User: Which surface of the DUF721 domain-containing protein from the Bacteroidota/Chlorobiota group does this nanobody cover?

Target: MKTSSPKPFSSILETVIQNLGIGGKLKKAEAMDKWAEVVGEQIGRVTAPVRIEGETLVVHVTSSAWRNELVFLKKELITKVNNSVGQEIIKEIIFR

Starting nanobody: EVQLVESGGGLVEAGGSLRLSCVASGLTLSLSSIAWFRQVPGQEREFVSHIGLTADRIYYADSVKGRFTISRDNAKNAMYLQMNELKPDDTAVYYCAASRYVVISVRSPSEYDFWGQGTQVTVSS

This is the structural model for those sequences.
């Protein structure tokens, strides 16, 4: 006979998996996938997102001249990235 | 479809003031790079001012610095250019321009994808 009271173990496990931040990892992956769309072709051709560590997005830049230019644009780029996924997932960008 | 519509131009005596408006549809100006350019017939478009996504990204042409102020009203999805101490040399068609992206070369017309039809400003002596 089915009892209605306790949650099944698989439901508790699913909740624990979600609480480990898998949803946050999905938003970070979405942001990196959308990078070129968000920054446009000019910036997109000279950059590639590498990873997000904590709240820092690491971006590879093809030349030091572009890296120096992009450093001055960090705040605007952070605004565009966070808007693209609907939440503030990054607070810093490192250009390498 | 993105549309930018300028208004507020007209005839004004030297030393006077005008306020230009640019209202956007199909584009969220608070997430856009926005600029004013002006053009005298027979000349290339001249950069006037730019406002970026953050407050530290506001620029002016030297010829208008101290007299013109660019601003944005996110609630109305509008951009403004307050023009004070107008001179006959300010006579031109003024264009609102925008880009969905962060603009690197703010003074270059080629960085902006969307343009209004322009509004005439005429400053008499």
């Amino acid at each position: 006979m089915k009892t209605s009271s306790p949650k099944p173990f698989s439901s508790i496990l699913e909740t624990v998996i979600q609480n480990l931040g898998i949803g946050g990892k999905l938003k970070k992956a979405e942001a990196m996938d959308k990078w070129a769309e968000v920054v446009g072709e000019q910036i997109g051709r000279v950059t590639a997102p590498v990873r997000i560590e904590g709240e820092t997005l690491v971006v590879h830049v093809t030349s030091s001249a572009w890296r120096n230019e992009l450093v001055f644009l960090k705040k605007e780029l952070i605004t565009k990235v966070n808007n693209s996924v609907g939440q503030e997932i990054i607070k810093e960008i490192i250009f390498r | 479809e993105v549309q930018l519509v300028e208004s507020g131009g007209g005839l004004v005596e030297a030393g006077g003031s005008l306020r230009l408006s640019c209202v956007a549809s199909g584009l969220t100006l608070s997430l856009s790079s926005i600029a004013w350019f002006r053009q005298v017939p027979g000349q290339e478009r001249e950069f006037v001012s730019h406002i970026g996504l953050t407050a530290d990204r506001i620029y002016y042409a030297d010829s208008v610095k101290g007299r013109f102020t660019i601003s944005r009203d996110n609630a109305k999805n509008a951009m403004y250019l307050q023009m004070n101490e107008l001179k006959p040399d300010d006579t031109a068609v003024y264009y609102c321009a925008a880009s969905r992206y962060v603009v690197i070369s703010v003074r270059s017309p080629s960085e902006y994808d969307f343009w209004g039809q322009g509004t005439q400003v005429t400053v008499s002596s």

Reply: A mostly helical patch, with hydrophobic V39, I43, W66, L73 and L77 alongside charged K75, E76 and K80. The nanobody reaches it with all three CDR loops, numbered here sequentially along the chain. Structures and outcomes alike are computed predictions, with no experiment behind them. Each mutant is compared with the parent, the best design up to that point.

User: What does T54I/R57H do to the nanobody?

Reply: In CDR2, T54 rests against the target's K75 and E76, and R57 forms a salt bridge with E76. The mutant comes out far behind in the prediction, with no reliable pose. Histidine is shorter and mostly neutral, so losing the bridge may matter, though isoleucine could also be responsible.

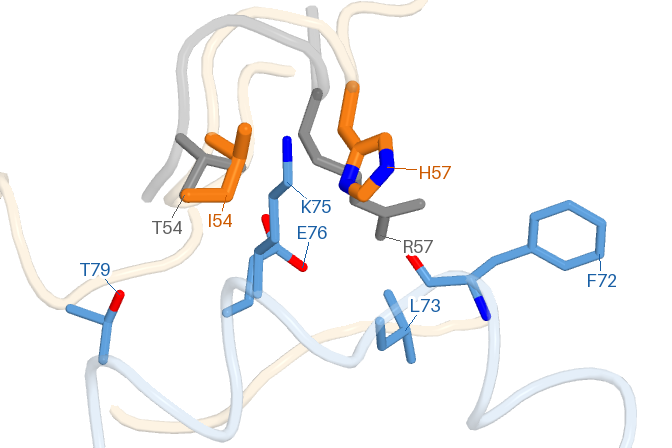
T54I/R57H near the target's K75 and E76, with old side chains gray, new ones orange and target residues blue. Throughout, dashed lines are the polar contacts of just the one model drawn; the text follows the consensus of the predictions, so the two can differ.

User: And R57H/Y101M?

Reply: Besides the bridging arginine, this replaces CDR3's Y101, which lies on the target's V39 and G40. It also lands far behind, without a dependable placement. Flexible methionine may substitute poorly for a flat ring, but R57H confounds that reading.

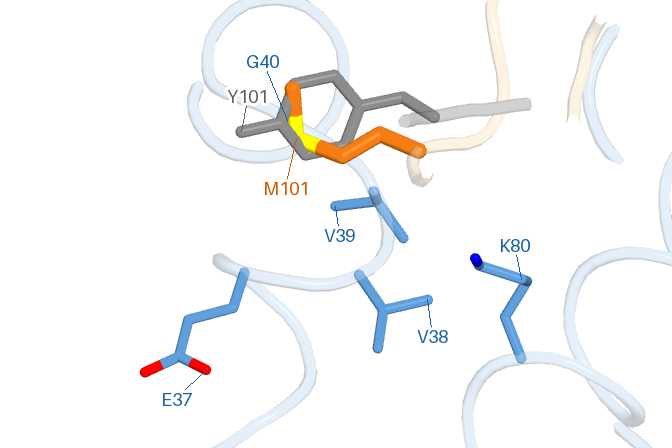
Y101M beside the target's V38, V39 and G40.

User: What about D56Q/Y101L?

Reply: CDR2's D56 only grazes the target's K75, while Y101 covers V39 and G40. The prediction puts the pair far behind and settles on no pose. Either the missing charge or the missing ring could be the cause.

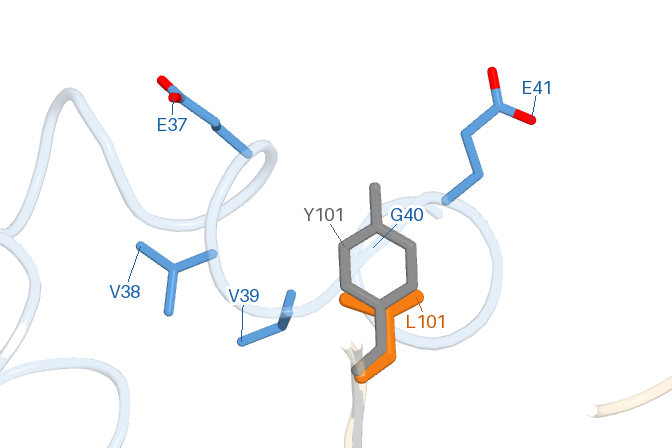
Y101L, overlaid on the parent's pose, near the target's V39 and G40.

User: How does R107S fare?

Reply: R107, in CDR3, has no lasting contact with the target. This mutant comes out ahead in the prediction and becomes the parent. Serine makes no steady contact either, so the gain may be indirect, perhaps through the loop's shape or charge.

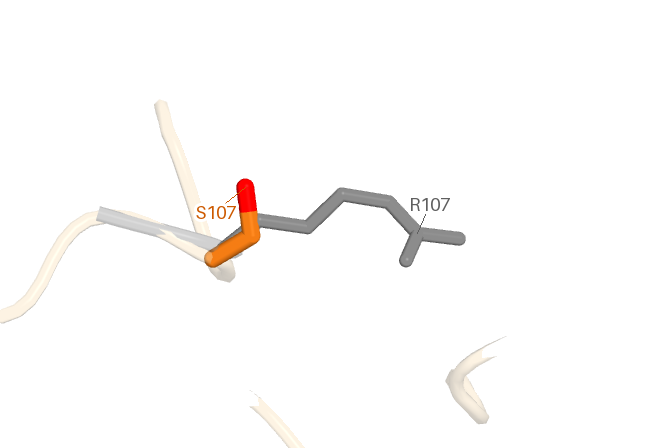
R107S, with no target residue close enough to draw.

User: Then S105N/S107R?

Reply: Neither CDR3 serine holds onto the target. The result falls behind the parent. The new side chains also stay clear, while the binder's Y101 gains the target's E37 and T54 loses E76. Restoring arginine plausibly undoes the previous gain, though asparagine may contribute.

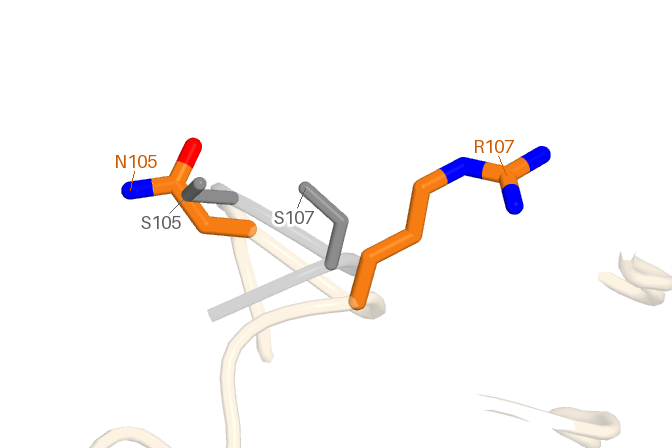
S105N/S107R, with no target residue near enough to show.

User: What happens with L31I/R57K?

Reply: CDR1's L31 touches the target's N83 and makes a backbone hydrogen bond to K80; R57 bridges to E76 and now also leans on L73. The mutant comes out far behind, with no trustworthy pose. Lysine keeps the charge but lacks arginine's broad hydrogen-bonding head, and isoleucine branches nearer the backbone, so either could disturb the fit.

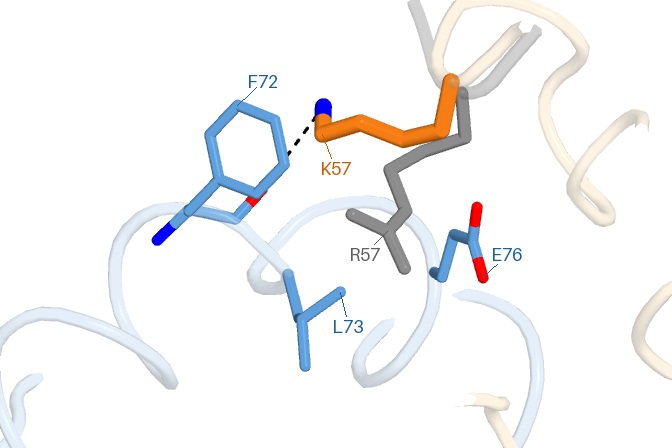
R57K near the target's F72, L73 and E76.

User: And S105R/V106P?

Reply: Neither CDR3 residue touches the target consistently. Together the mutations come out far ahead in the prediction, and both pass into the parent. R105 merely brushes the target's Q42 and P106 makes no steady contact, which explains little. Proline may stiffen the loop usefully, but its share cannot be separated.

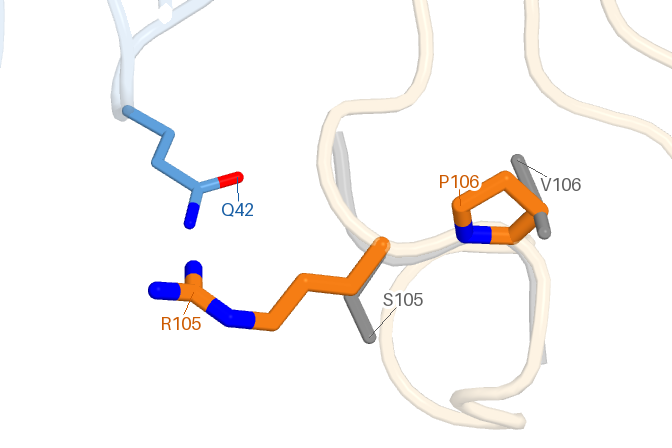
S105R/V106P with the target's Q42.

User: What does L31N/I104P give?

Reply: L31 meets the target's K80 and N83, and CDR3's I104 sits against Q42, I43 and W66. This pair moves ahead and is carried forward. N31 keeps the backbone bond, packs against both target residues and adds a hydrogen bond to N83. P104 retains its three neighbors and adds L73, while the binder's E111 gains a hydrogen bond to Q42. An amide partner for N83 and a compact ring in the hydrophobic patch could both help.

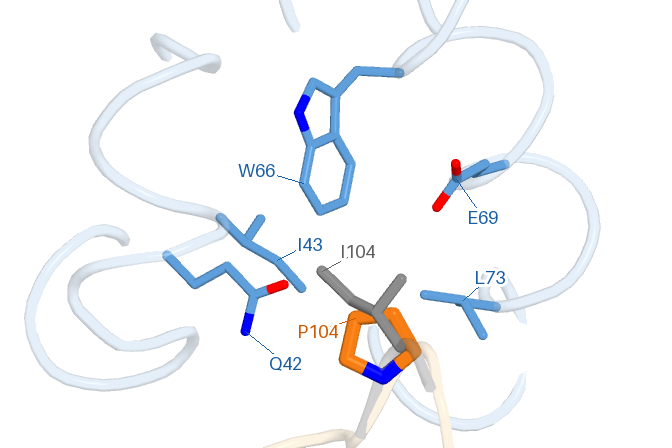
I104P among the target's Q42, I43, W66 and L73.

User: How about D56Y/R105L?

Reply: D56 skims the target's K75, and in this parent R105 forms a salt bridge with E69. The prediction leaves the mutant far behind. Y56 packs against K75, but L105 hardly reaches Q42, and the binder loses P104's contact with L73 and E111's bond to Q42. Removing charges near oppositely charged target residues probably outweighs the added packing.

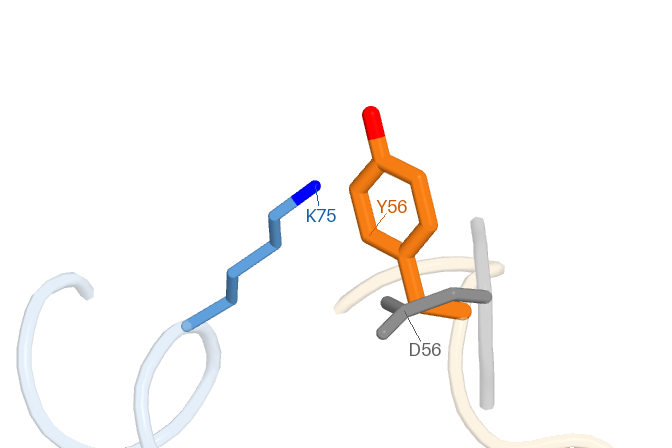
D56Y beside the target's K75.

User: And D56E/R100I?

Reply: D56 is at the edge of the target's K75, and CDR3's R100 makes a backbone hydrogen bond to K80. This one comes out behind. E56 gains a salt bridge with K75 and I100 keeps the backbone bond, so the contacts leave the drop unexplained.

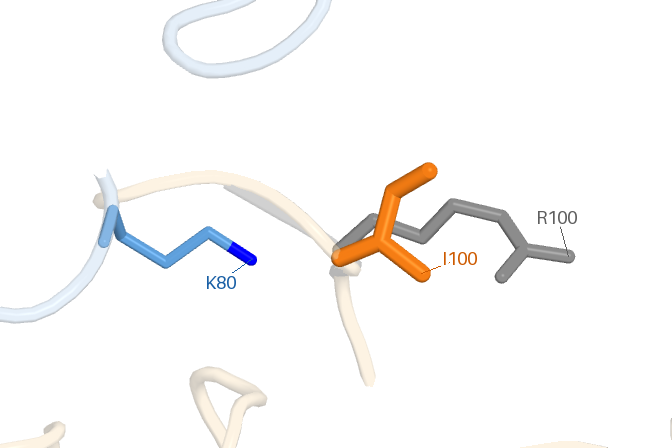
R100I next to the target's K80.

User: What about D56L/Y101F?

Reply: D56 has its light touch on K75, and Y101 now spans the target's V38, V39 and G40. The mutant trails far behind the parent. F101 keeps all three contacts, and L56 packs against K75 while the binder's T54 loses it. The cost may lie in that rearrangement, the lost charge or tyrosine's missing hydroxyl.

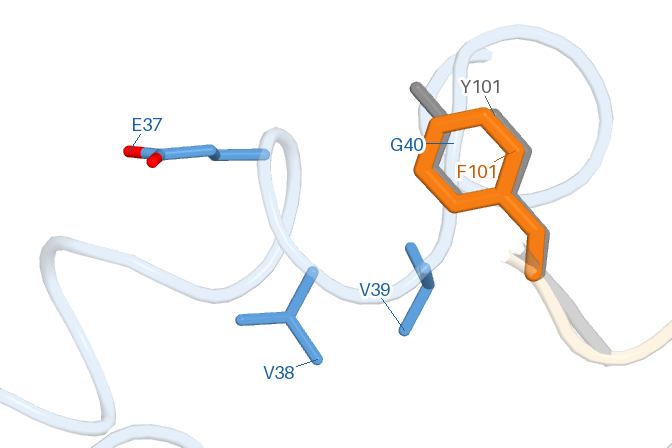
Y101F against the target's V38, V39 and G40.

User: How does L53I/R105Y do?

Reply: CDR2's L53 lies across the target's E76, T79 and K80, with a backbone hydrogen bond to E76, and R105 pairs with E69. In the prediction it comes out behind. I53 preserves those contacts, while Y105 packs against W66 and E69 and hydrogen-bonds to the latter. A neutral bond may be worth less than the salt bridge, though isoleucine's shape could matter too.

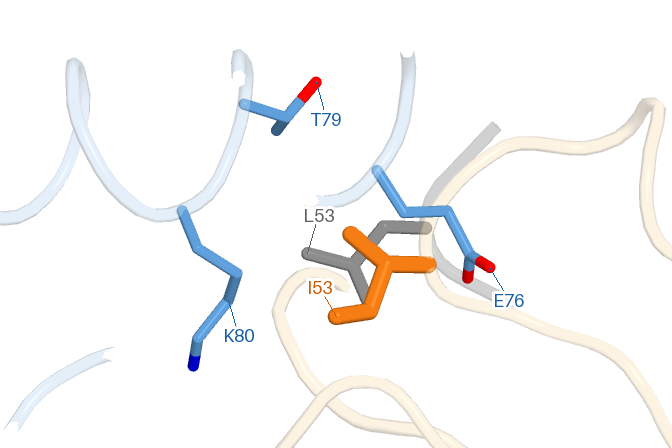
L53I by the target's E76, T79 and K80.

User: And P104V alone?

Reply: P104 nestles among the target's Q42, I43, W66 and L73. Valine puts the design behind. It touches the same four, and the binder's V102 gains I43 and K80, but Y101 loses V38 and R105 loses its bridge to E69. That suggests proline shapes the loop to position its neighbors.

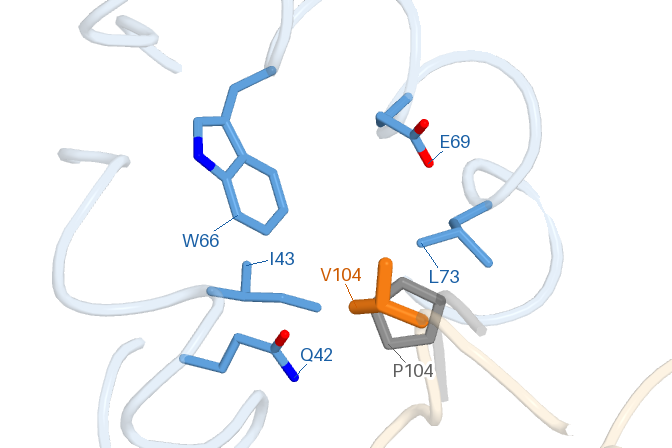
P104V among the target's Q42, I43, W66 and L73.

User: What comes of Y101K/R105Y?

Reply: Y101 covers the target's V38 through G40, and R105 bridges to E69. The pair finishes far behind. K101 touches only G40 and Y105 only W66, while the binder's P104 and E111 both lose Q42. Lysine probably covers the valines poorly, compounding the lost bridge.

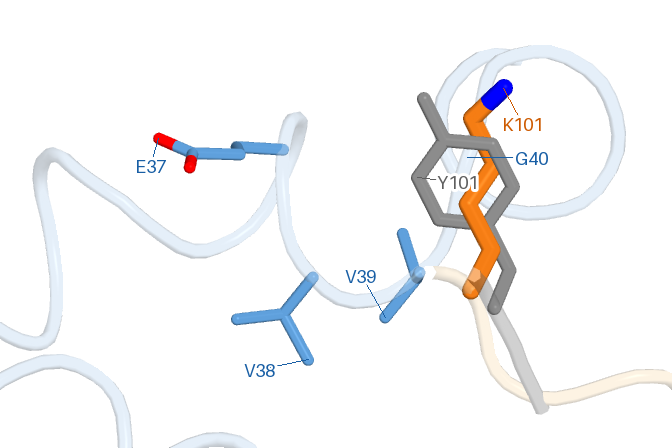
Y101K near the target's V38, V39 and G40.

User: And L53H/Y101L?

Reply: L53 rests on the target's E76, T79 and K80, and Y101 on V38 through G40. The mutant comes out far behind in the prediction, and its pose is uncertain. Reshaping two packing side chains in different loops may remove too much support.

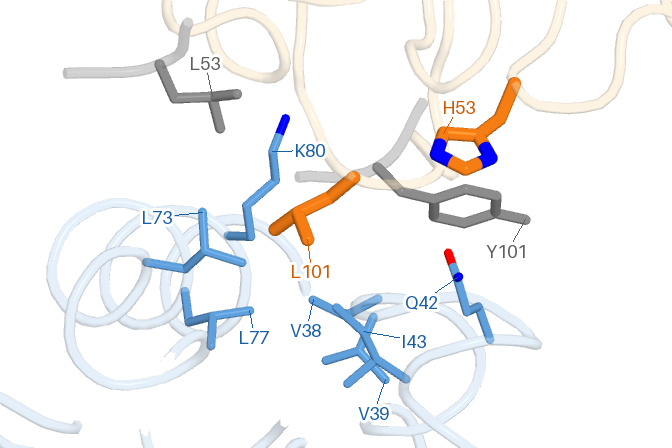
L53H/Y101L with target residues including V38, V39, L77 and K80.

User: What does N31A/T54S change?

Reply: N31 bonds to the target's K80 and N83, and T54 packs against K75 and E76. Trimming both sends the design far behind. A31 keeps only the backbone bond to K80, and S54 scarcely reaches its partners. Both smaller side chains likely leave gaps.

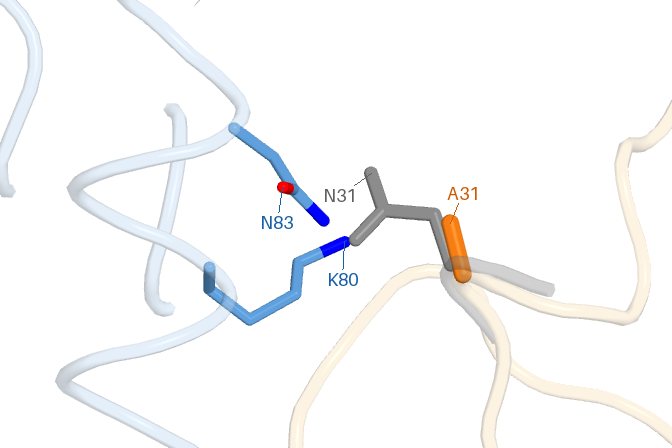
N31A near the target's K80 and N83.

User: How about T54K?

Reply: T54 fits against the target's K75 and E76. With lysine, the prediction falls far behind and offers no reliable pose. A long positive side chain may crowd the site or repel K75. Together with the isoleucine and serine mutants, this suggests a preference for threonine's size and polarity.

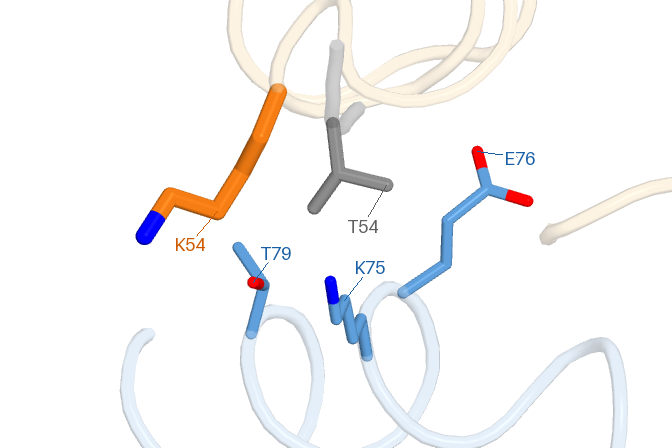
T54K, overlaid on the parent's pose, near the target's K75, E76 and T79.

User: And P104G/R105L?

Reply: P104 occupies the patch around the target's I43, W66 and L73, and R105 pairs with E69. This mutant ends up far behind. G104 only grazes L73, L105 has no lasting contact, and the binder's E111 loses Q42. Glycine presumably empties the patch and loosens the loop, while leucine cannot form the bridge.

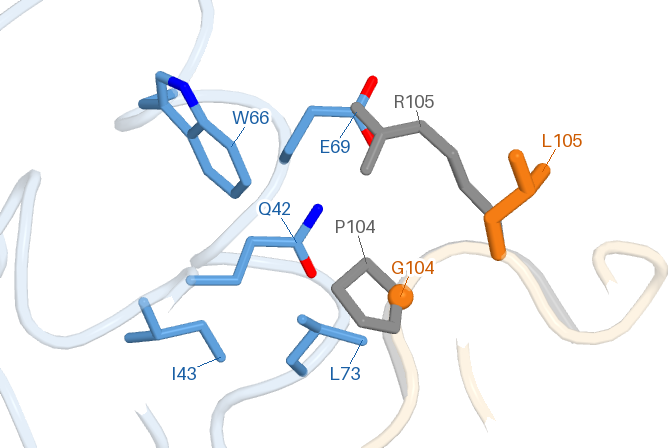
P104G/R105L with the target's Q42, I43, W66, E69 and L73.

User: What about G52H?

Reply: CDR2's G52 is just within reach of the target's E76. Histidine comes out far behind in the prediction. It packs against E76 and hydrogen-bonds to it, but the binder's R57 loses E76 altogether and P104 loses L73. New links from D56 to K75 and from R57 to F72's backbone do not compensate. Glycine apparently leaves room for the arginine's salt bridge.

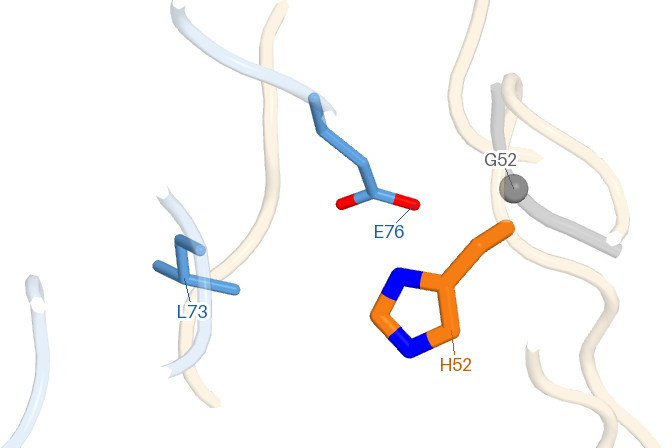
G52H beside the target's L73 and E76.

User: Which design is best overall, and what does this target want?

Reply: The best carries L31N/I104P/S105R/V106P/R107S and comes out far ahead of the start, with a confidently predicted interface.

Its sequence: EVQLVESGGGLVEAGGSLRLSCVASGLTLSNSSIAWFRQVPGQEREFVSHIGLTADRIYYADSVKGRFTISRDNAKNAMYLQMNELKPDDTAVYYCAASRYVVPRPSSPSEYDFWGQGTQVTVSS

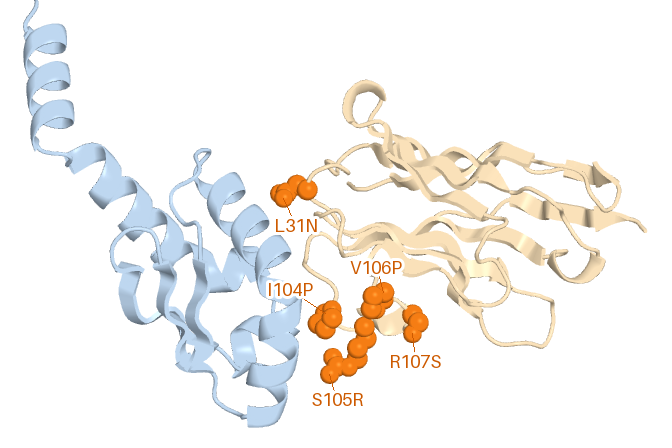
The final complex, target pale blue and nanobody pale orange, with side chains that differ from the start as orange spheres.

The predictions favor a hydrophobic CDR3 center with polar partners around it. The binder's Y101 covers the target's V38 through G40, V102 meets L73 and L77, and P104 sits against I43, W66 and L73. R57 and R105 supply positive charges for the target's E76 and E69, while N31 and E111 hydrogen-bond to N83 and Q42. The binder's L53 and T54 pack along the helix bearing E76, and R100 makes a backbone bond to K80. Away from the target, serine is preferred to arginine at binder position 107.

The clearest things to avoid in the binder are histidine at 52, lysine at 54 and valine in place of P104. The predictions also lean toward keeping D56, R57, Y101 and R105, although their replacements all come paired with other mutations. An added contact is no guarantee of better predicted binding, especially when it displaces a salt bridge.